Designing a minibinder against bacterial pyridoxamine 5'-phosphate oxidase

The surface this binder covers on bacterial pyridoxamine 5'-phosphate oxidase is a patch of strands and loops beside the end of a helix. It presents a mixture of charged side chains, aromatic rings and exposed backbone. The binder is a helical miniprotein of 87 residues. All structures and binding outcomes here come from computation, and none from measurement.

Target sequence: MGMMETLEERWNRHEGPAVFSTVDPDGTPNAIYVGELRLDAGRGFVIADHYFDKTRRNIDGGSRGSLLFIDGDGKAFQAKGSLSYHTEGPVFHEMKGWQNPKHPGNAAVVLEVEELYSGAEKLAGVS

Starting binder sequence: SERARRAAREVLAAVERFEEDPRLISELAGRLIAYIRVLAREGRVEERDEYSGILEFFIGENAMKHLEALREAAEELRELVEEALRR

Each mutant is made from the running best and compared with it, beginning with the starting design. Substitutions are always in the binder, and residues of the target are marked as such.

1. Problem: After K65H, how well does this binder bind? Solution: It is predicted to bind about as well as before. Neither lysine nor histidine at this loop position makes a lasting contact with the target, which probably explains why the exchange matters so little. K65 stays.

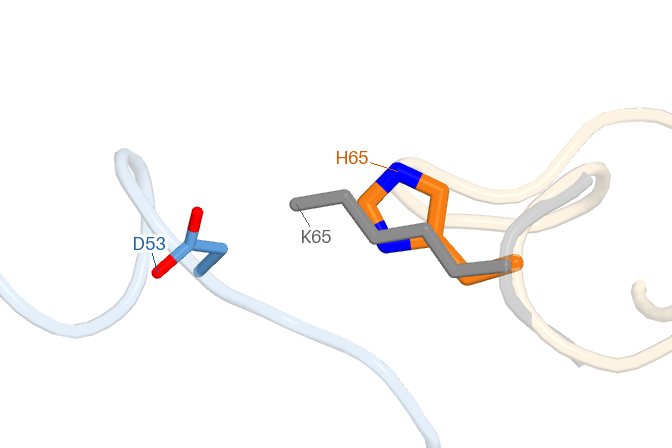
K65H near target D53, with the old side chain in gray, the new one in orange and the target in blue. Here and below, any dashes link polar atoms that lie close in one sampled model; the discussion ignores those that don't recur across predictions.

2. Problem: Would the D49S mutant bind the target less well than the running best? Solution: Yes, weaker binding is predicted. In helix 3, D49 grazes target H14 and R38. Serine reaches only the latter, and binder R48 loses a hydrogen bond to target H14. Aspartate may help position R48 while complementing the target arginine's charge. D49 stays.

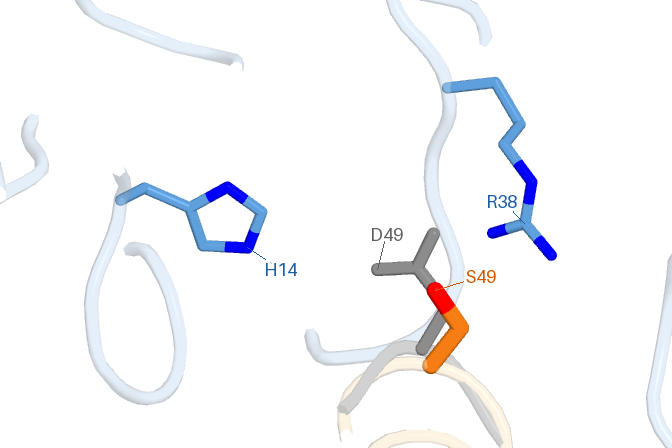
D49S with target H14 and R38.

3. Problem: What does H66R do to binding? Solution: It is predicted to enhance binding. Both side chains rest against target Y51 from a binder loop. Elsewhere, binder E56 gains packing against target G35 and E36, while binder E76 loses its hydrogen bond to target N100. These mixed changes do not clearly explain the gain. The H66R mutant becomes the running best.

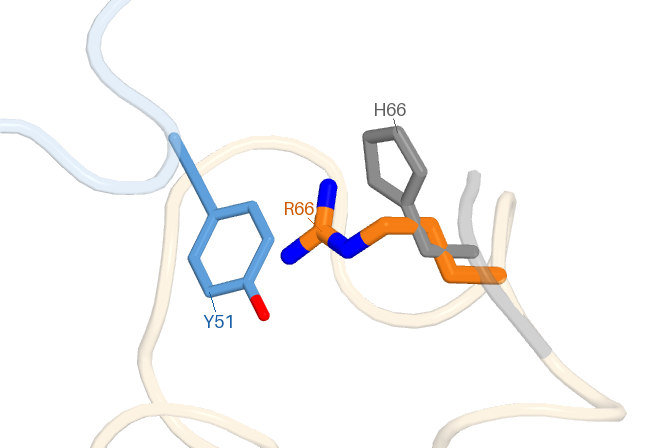
H66R with target Y51.

4. Problem: Would I33W likely compromise the binder's hold on the target? Solution: Unlikely; the modelled hold stays about the same. In helix 2, I33 lies against target P17. Tryptophan keeps that contact, reaches target Y33 and hydrogen bonds to the backbone of target E15. Other contacts come and go, and some lost packing by binder E56 and E61 may offset the gains. The running best is unchanged.

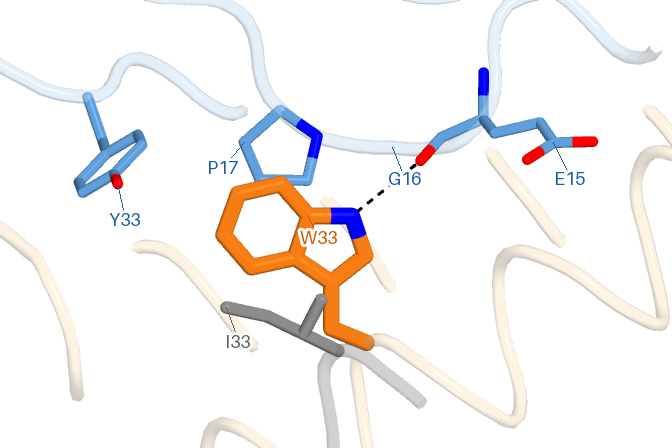
I33W with target E15, G16, P17 and Y33.

5. Problem: After L55Y, how well does this binder bind? Solution: Much less well, according to the prediction. L55 in helix 3 sits against target P17, and tyrosine touches target Y33 as well. The added contact does not account for the drop, though a large ring with a polar tip may fit poorly here. L55 stays.

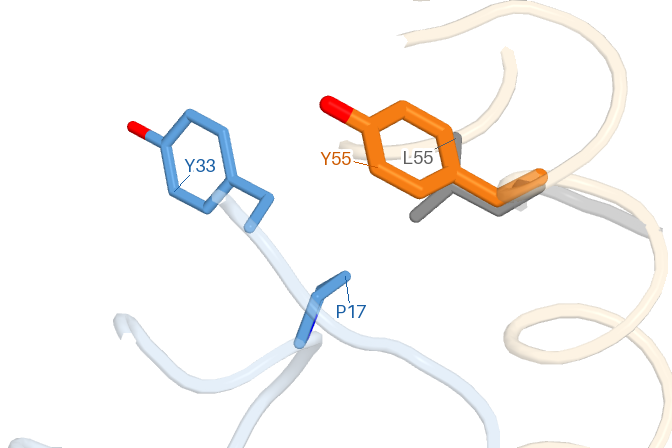
L55Y with target P17 and Y33.

6. Problem: Would the R48Y mutant bind less well than the running best? Solution: Yes, it is expected to. From helix 3, R48 hydrogen bonds to the backbone of target N12 and H14, and both bonds to and leans on that histidine's side chain. Tyrosine keeps the side-chain bond and engages target G16, but gives up both original backbone bonds, apparently a poor trade. R48 stays.

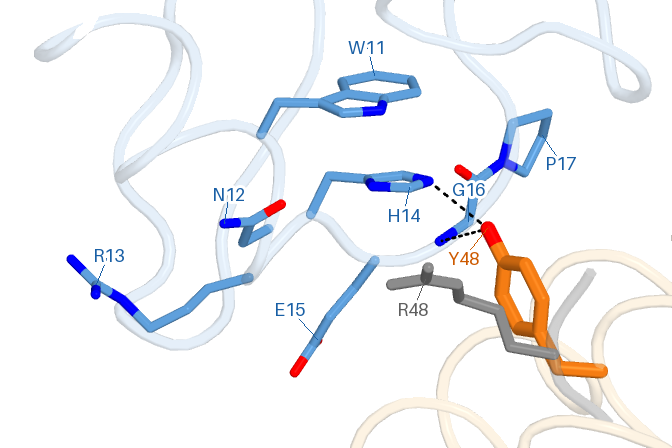
R48Y with the target stretch from W11 to P17.

7. Problem: What does D49W do to binding? Solution: It greatly impairs predicted binding. Tryptophan presses against target H14 and R38, which aspartate only brushes. Meanwhile, binder R48 loses its bond to the backbone of target N12 and its packing against target H14. As with serine at this position, disturbing the neighboring arginine may be part of the cost. D49 stays.

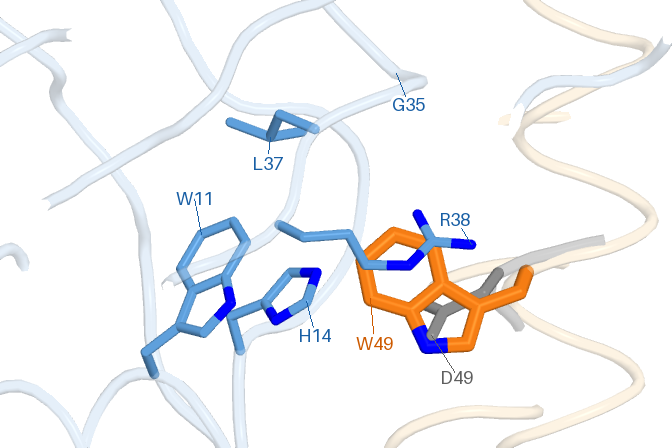
D49W with target W11, H14, G35, L37 and R38.

8. Problem: Would R48Q+E61I likely compromise the binder's hold? Solution: Yes, the computed hold is far weaker. Glutamine still bonds to target H14 but not to target N12. In the loop, E61 lies against target I32, F52 and D53 and bonds to the backbone of the last, whereas isoleucine only skims target I32 and Y51. Both substitutions remove contacts, so the loss cannot be assigned to either one. Neither is kept.

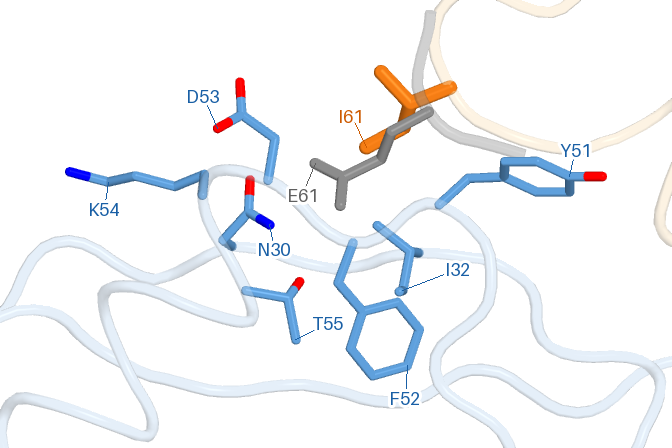
E61I with nearby target residues, including I32, Y51, F52 and D53.

9. Problem: After F57Y+I59M, how well does this binder bind? Solution: It is predicted to bind less well than before. Both positions lie in helix 3. F57 rests on target K102 and H103, and tyrosine trades the packing against that lysine for a hydrogen bond to its backbone. Methionine, like I59, contacts target Y33. The lost packing may matter, but the two effects cannot be separated. The pair is dropped.

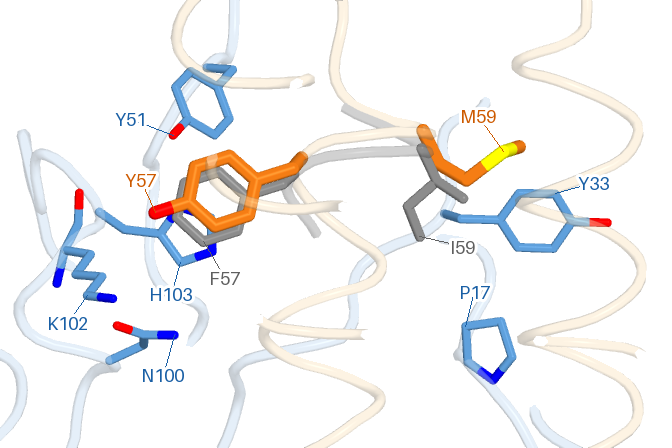
F57Y+I59M with target P17, Y33, Y51, N100, K102 and H103.

10. Problem: Would the R37F mutant bind less well than the running best? Solution: Yes, far less well in the prediction. R37 in helix 2 lies along target E15. Phenylalanine keeps that contact and adds target G16 and I70, but it removes a positive charge beside an acidic side chain, which plausibly outweighs the extra packing. R37 stays.

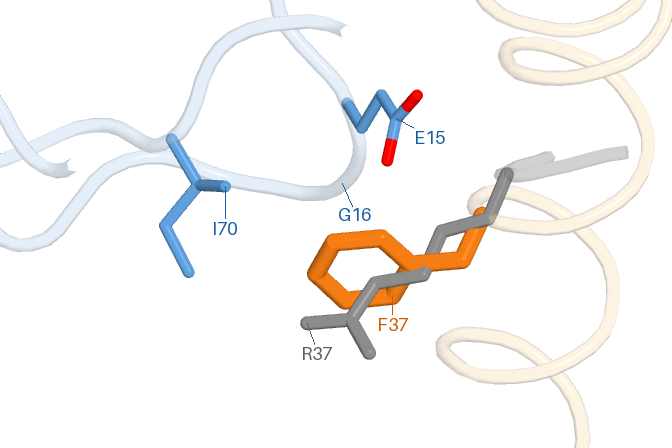
R37F with target E15, G16 and I70.

11. Problem: What does R48T do to binding? Solution: It is predicted to impair binding severely. Arginine's hydrogen bonds to target N12 and H14 disappear, and threonine makes no stable contact in their place. It is probably too short to span the gap. R48 stays.

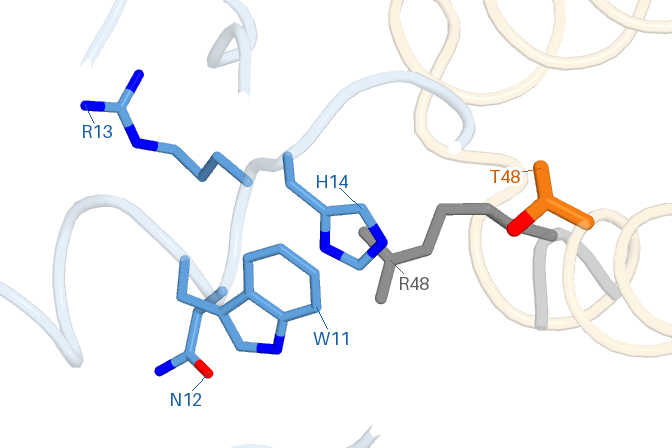
R48T with target W11, N12, R13 and H14.

12. Problem: Would I33W+I36V likely compromise the binder's hold? Solution: Unlikely; the hold is predicted to tighten. W33 again adds a bond to the backbone of target E15 and covers target Y33 as well as P17. Nearby in helix 2, I36 grazes target G16, while valine grazes target E15 too. Since I33W alone makes little difference, the smaller valine may help the tryptophan settle, although I36V is untested by itself. Both substitutions join H66R in the running best.

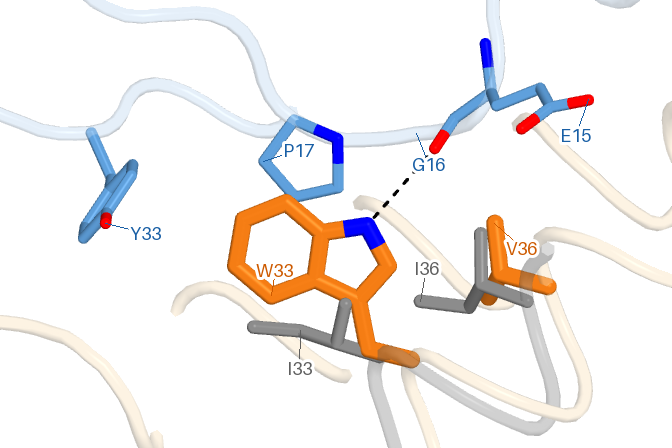
I33W+I36V with target E15, G16, P17 and Y33.

13. Problem: After E56Y, how well does this binder bind? Solution: It is expected to bind less well than before. E56 in helix 3 hydrogen bonds to the backbone of target G35 and E36. Tyrosine bonds to the backbone of target Y33 instead and packs more widely. A carboxylate can accept bonds from consecutive backbone amides, an arrangement that a single hydroxyl probably cannot match. E56 stays.

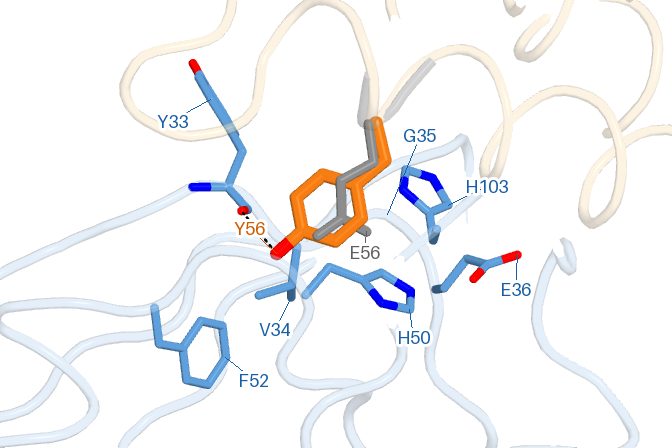
E56Y with target residues including Y33, V34, G35, E36 and H103.

14. Problem: Would the R66H mutant bind less well than the running best? Solution: No, predicted binding is about the same. The restored histidine lies against target Y51, as arginine does, while helix 3 loses contacts with target H103 and gains others with target G16 and P17. Arginine's earlier advantage may therefore depend on the rest of the sequence. With no gain from reverting, R66 stays.

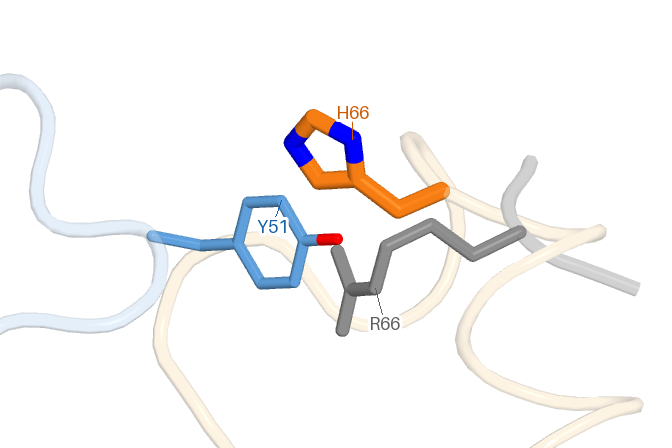
R66H with target Y51.

15. Problem: What does G60A do to binding? Solution: It enhances computed binding. G60, in the loop after helix 3, has no persistent target contact, whereas alanine meets target Y51. Its methyl group likely fills a small space beside the ring, and it may also stiffen the loop. The other contacts are undisturbed. G60A joins the running best.

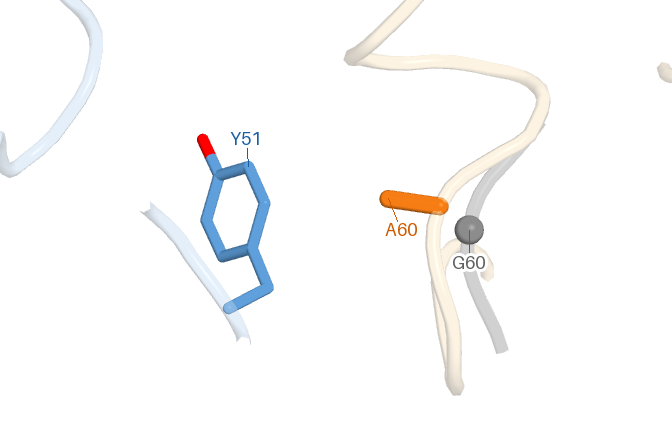
G60A with target Y51.

16. Problem: Would G53Y likely compromise the binder's hold? Solution: Yes, a much weaker hold is predicted. G53 in helix 3 hydrogen bonds through its backbone to target H103. Tyrosine retains that bond, adds one to target R38 and lies against target G35, E36 and W98. These gains leave the result unexplained, but a bulky ring may crowd a place where the helix approaches closely. G53 stays.

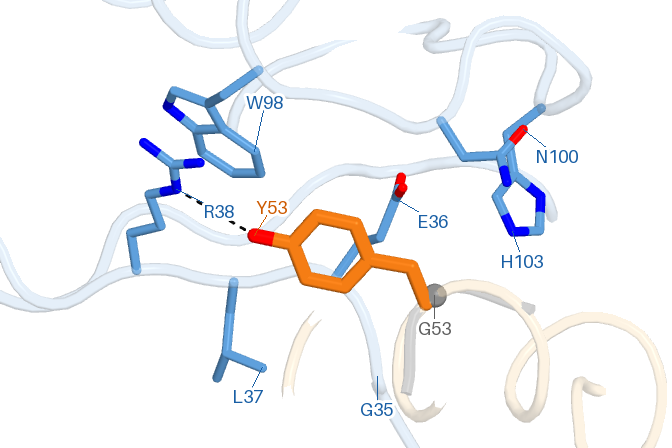
G53Y with target residues including G35, E36, R38, W98 and H103.

17. Problem: After L55M, how well does this binder bind? Solution: Less well than before, by prediction. Methionine touches target P17 just as leucine does, and some packing is gained elsewhere, so the contacts offer no clear cause. Together with L55Y, this suggests that leucine's compact, branched shape suits the site. L55 stays.

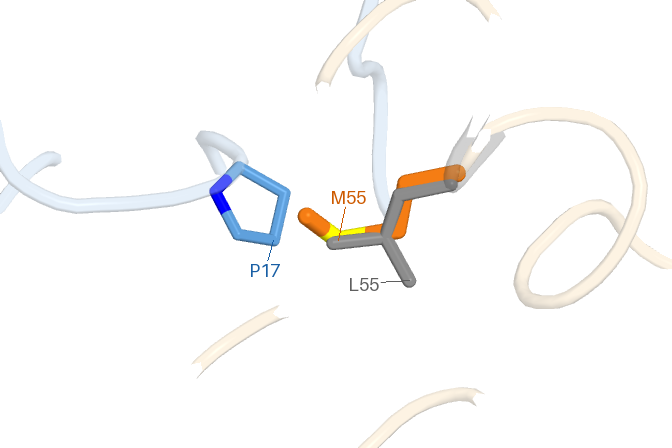
L55M with target P17.

18. Problem: Would the R66E mutant bind less well than the running best? Solution: Yes, modelled binding is far weaker. Arginine rests against target Y51, while glutamate keeps no regular contact with the target. Arginine and histidine can both lie flat against an aromatic ring, a role that probably suits a negatively charged carboxylate poorly. R66 stays.

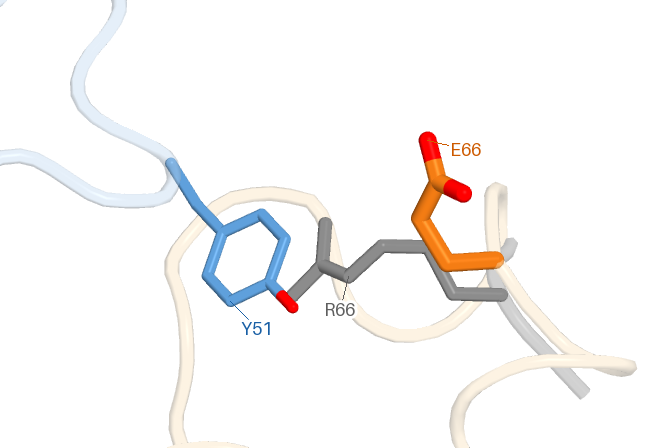
R66E with target Y51.

The best design overall is mutant 15, which carries I33W+I36V+G60A+H66R and is predicted to bind far better than the starting design.

Final binder sequence: SERARRAAREVLAAVERFEEDPRLISELAGRLWAYVRVLAREGRVEERDEYSGILEFFIAENAMKRLEALREAAEELRELVEEALRR

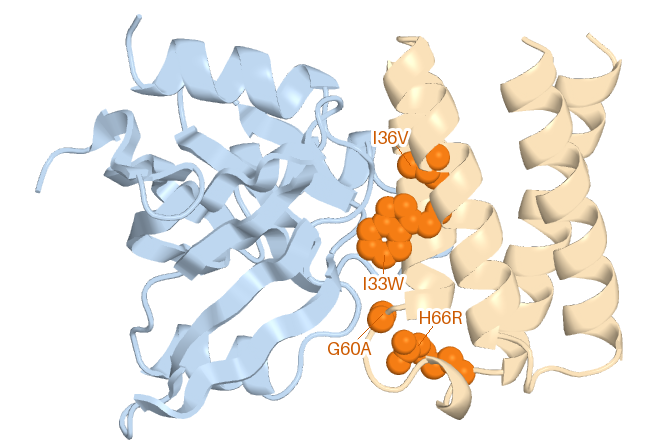
The whole final complex, with the target in pale blue, the binder in pale orange and the side chains that differ from the start as orange spheres.

What does this target want from a binder? Along target N12 to E15, the predictions favor long, positively charged side chains: binder R48 to bond with target N12 and H14, and binder R37 beside target E15, where the unvaried binder R41 also forms a salt bridge. Aspartate is preferred at binder position 49, perhaps because it supports R48. Over target P17 and Y33, they favor a nonpolar cover of binder L55, I59 and W33, with the tryptophan improving the design only in combination with V36.

Farther along helix 3, the predictions favor glycine at binder position 53 and glutamate at 56, which bonds to the backbone of target G35 and E36. Target Y51 is best met by alanine at binder position 60 and by arginine or histidine at 66. Binder F57, I59 and E61 are reasonable to keep, though each is varied only as part of a pair.

The predictions argue against large aromatics at binder positions 37, 48, 49, 53, 55 and 56, a short side chain at 48 and a negative charge at 66. Extra contacts alone are a poor guide on this surface, since several mutants touch more of the target yet are predicted to bind less well.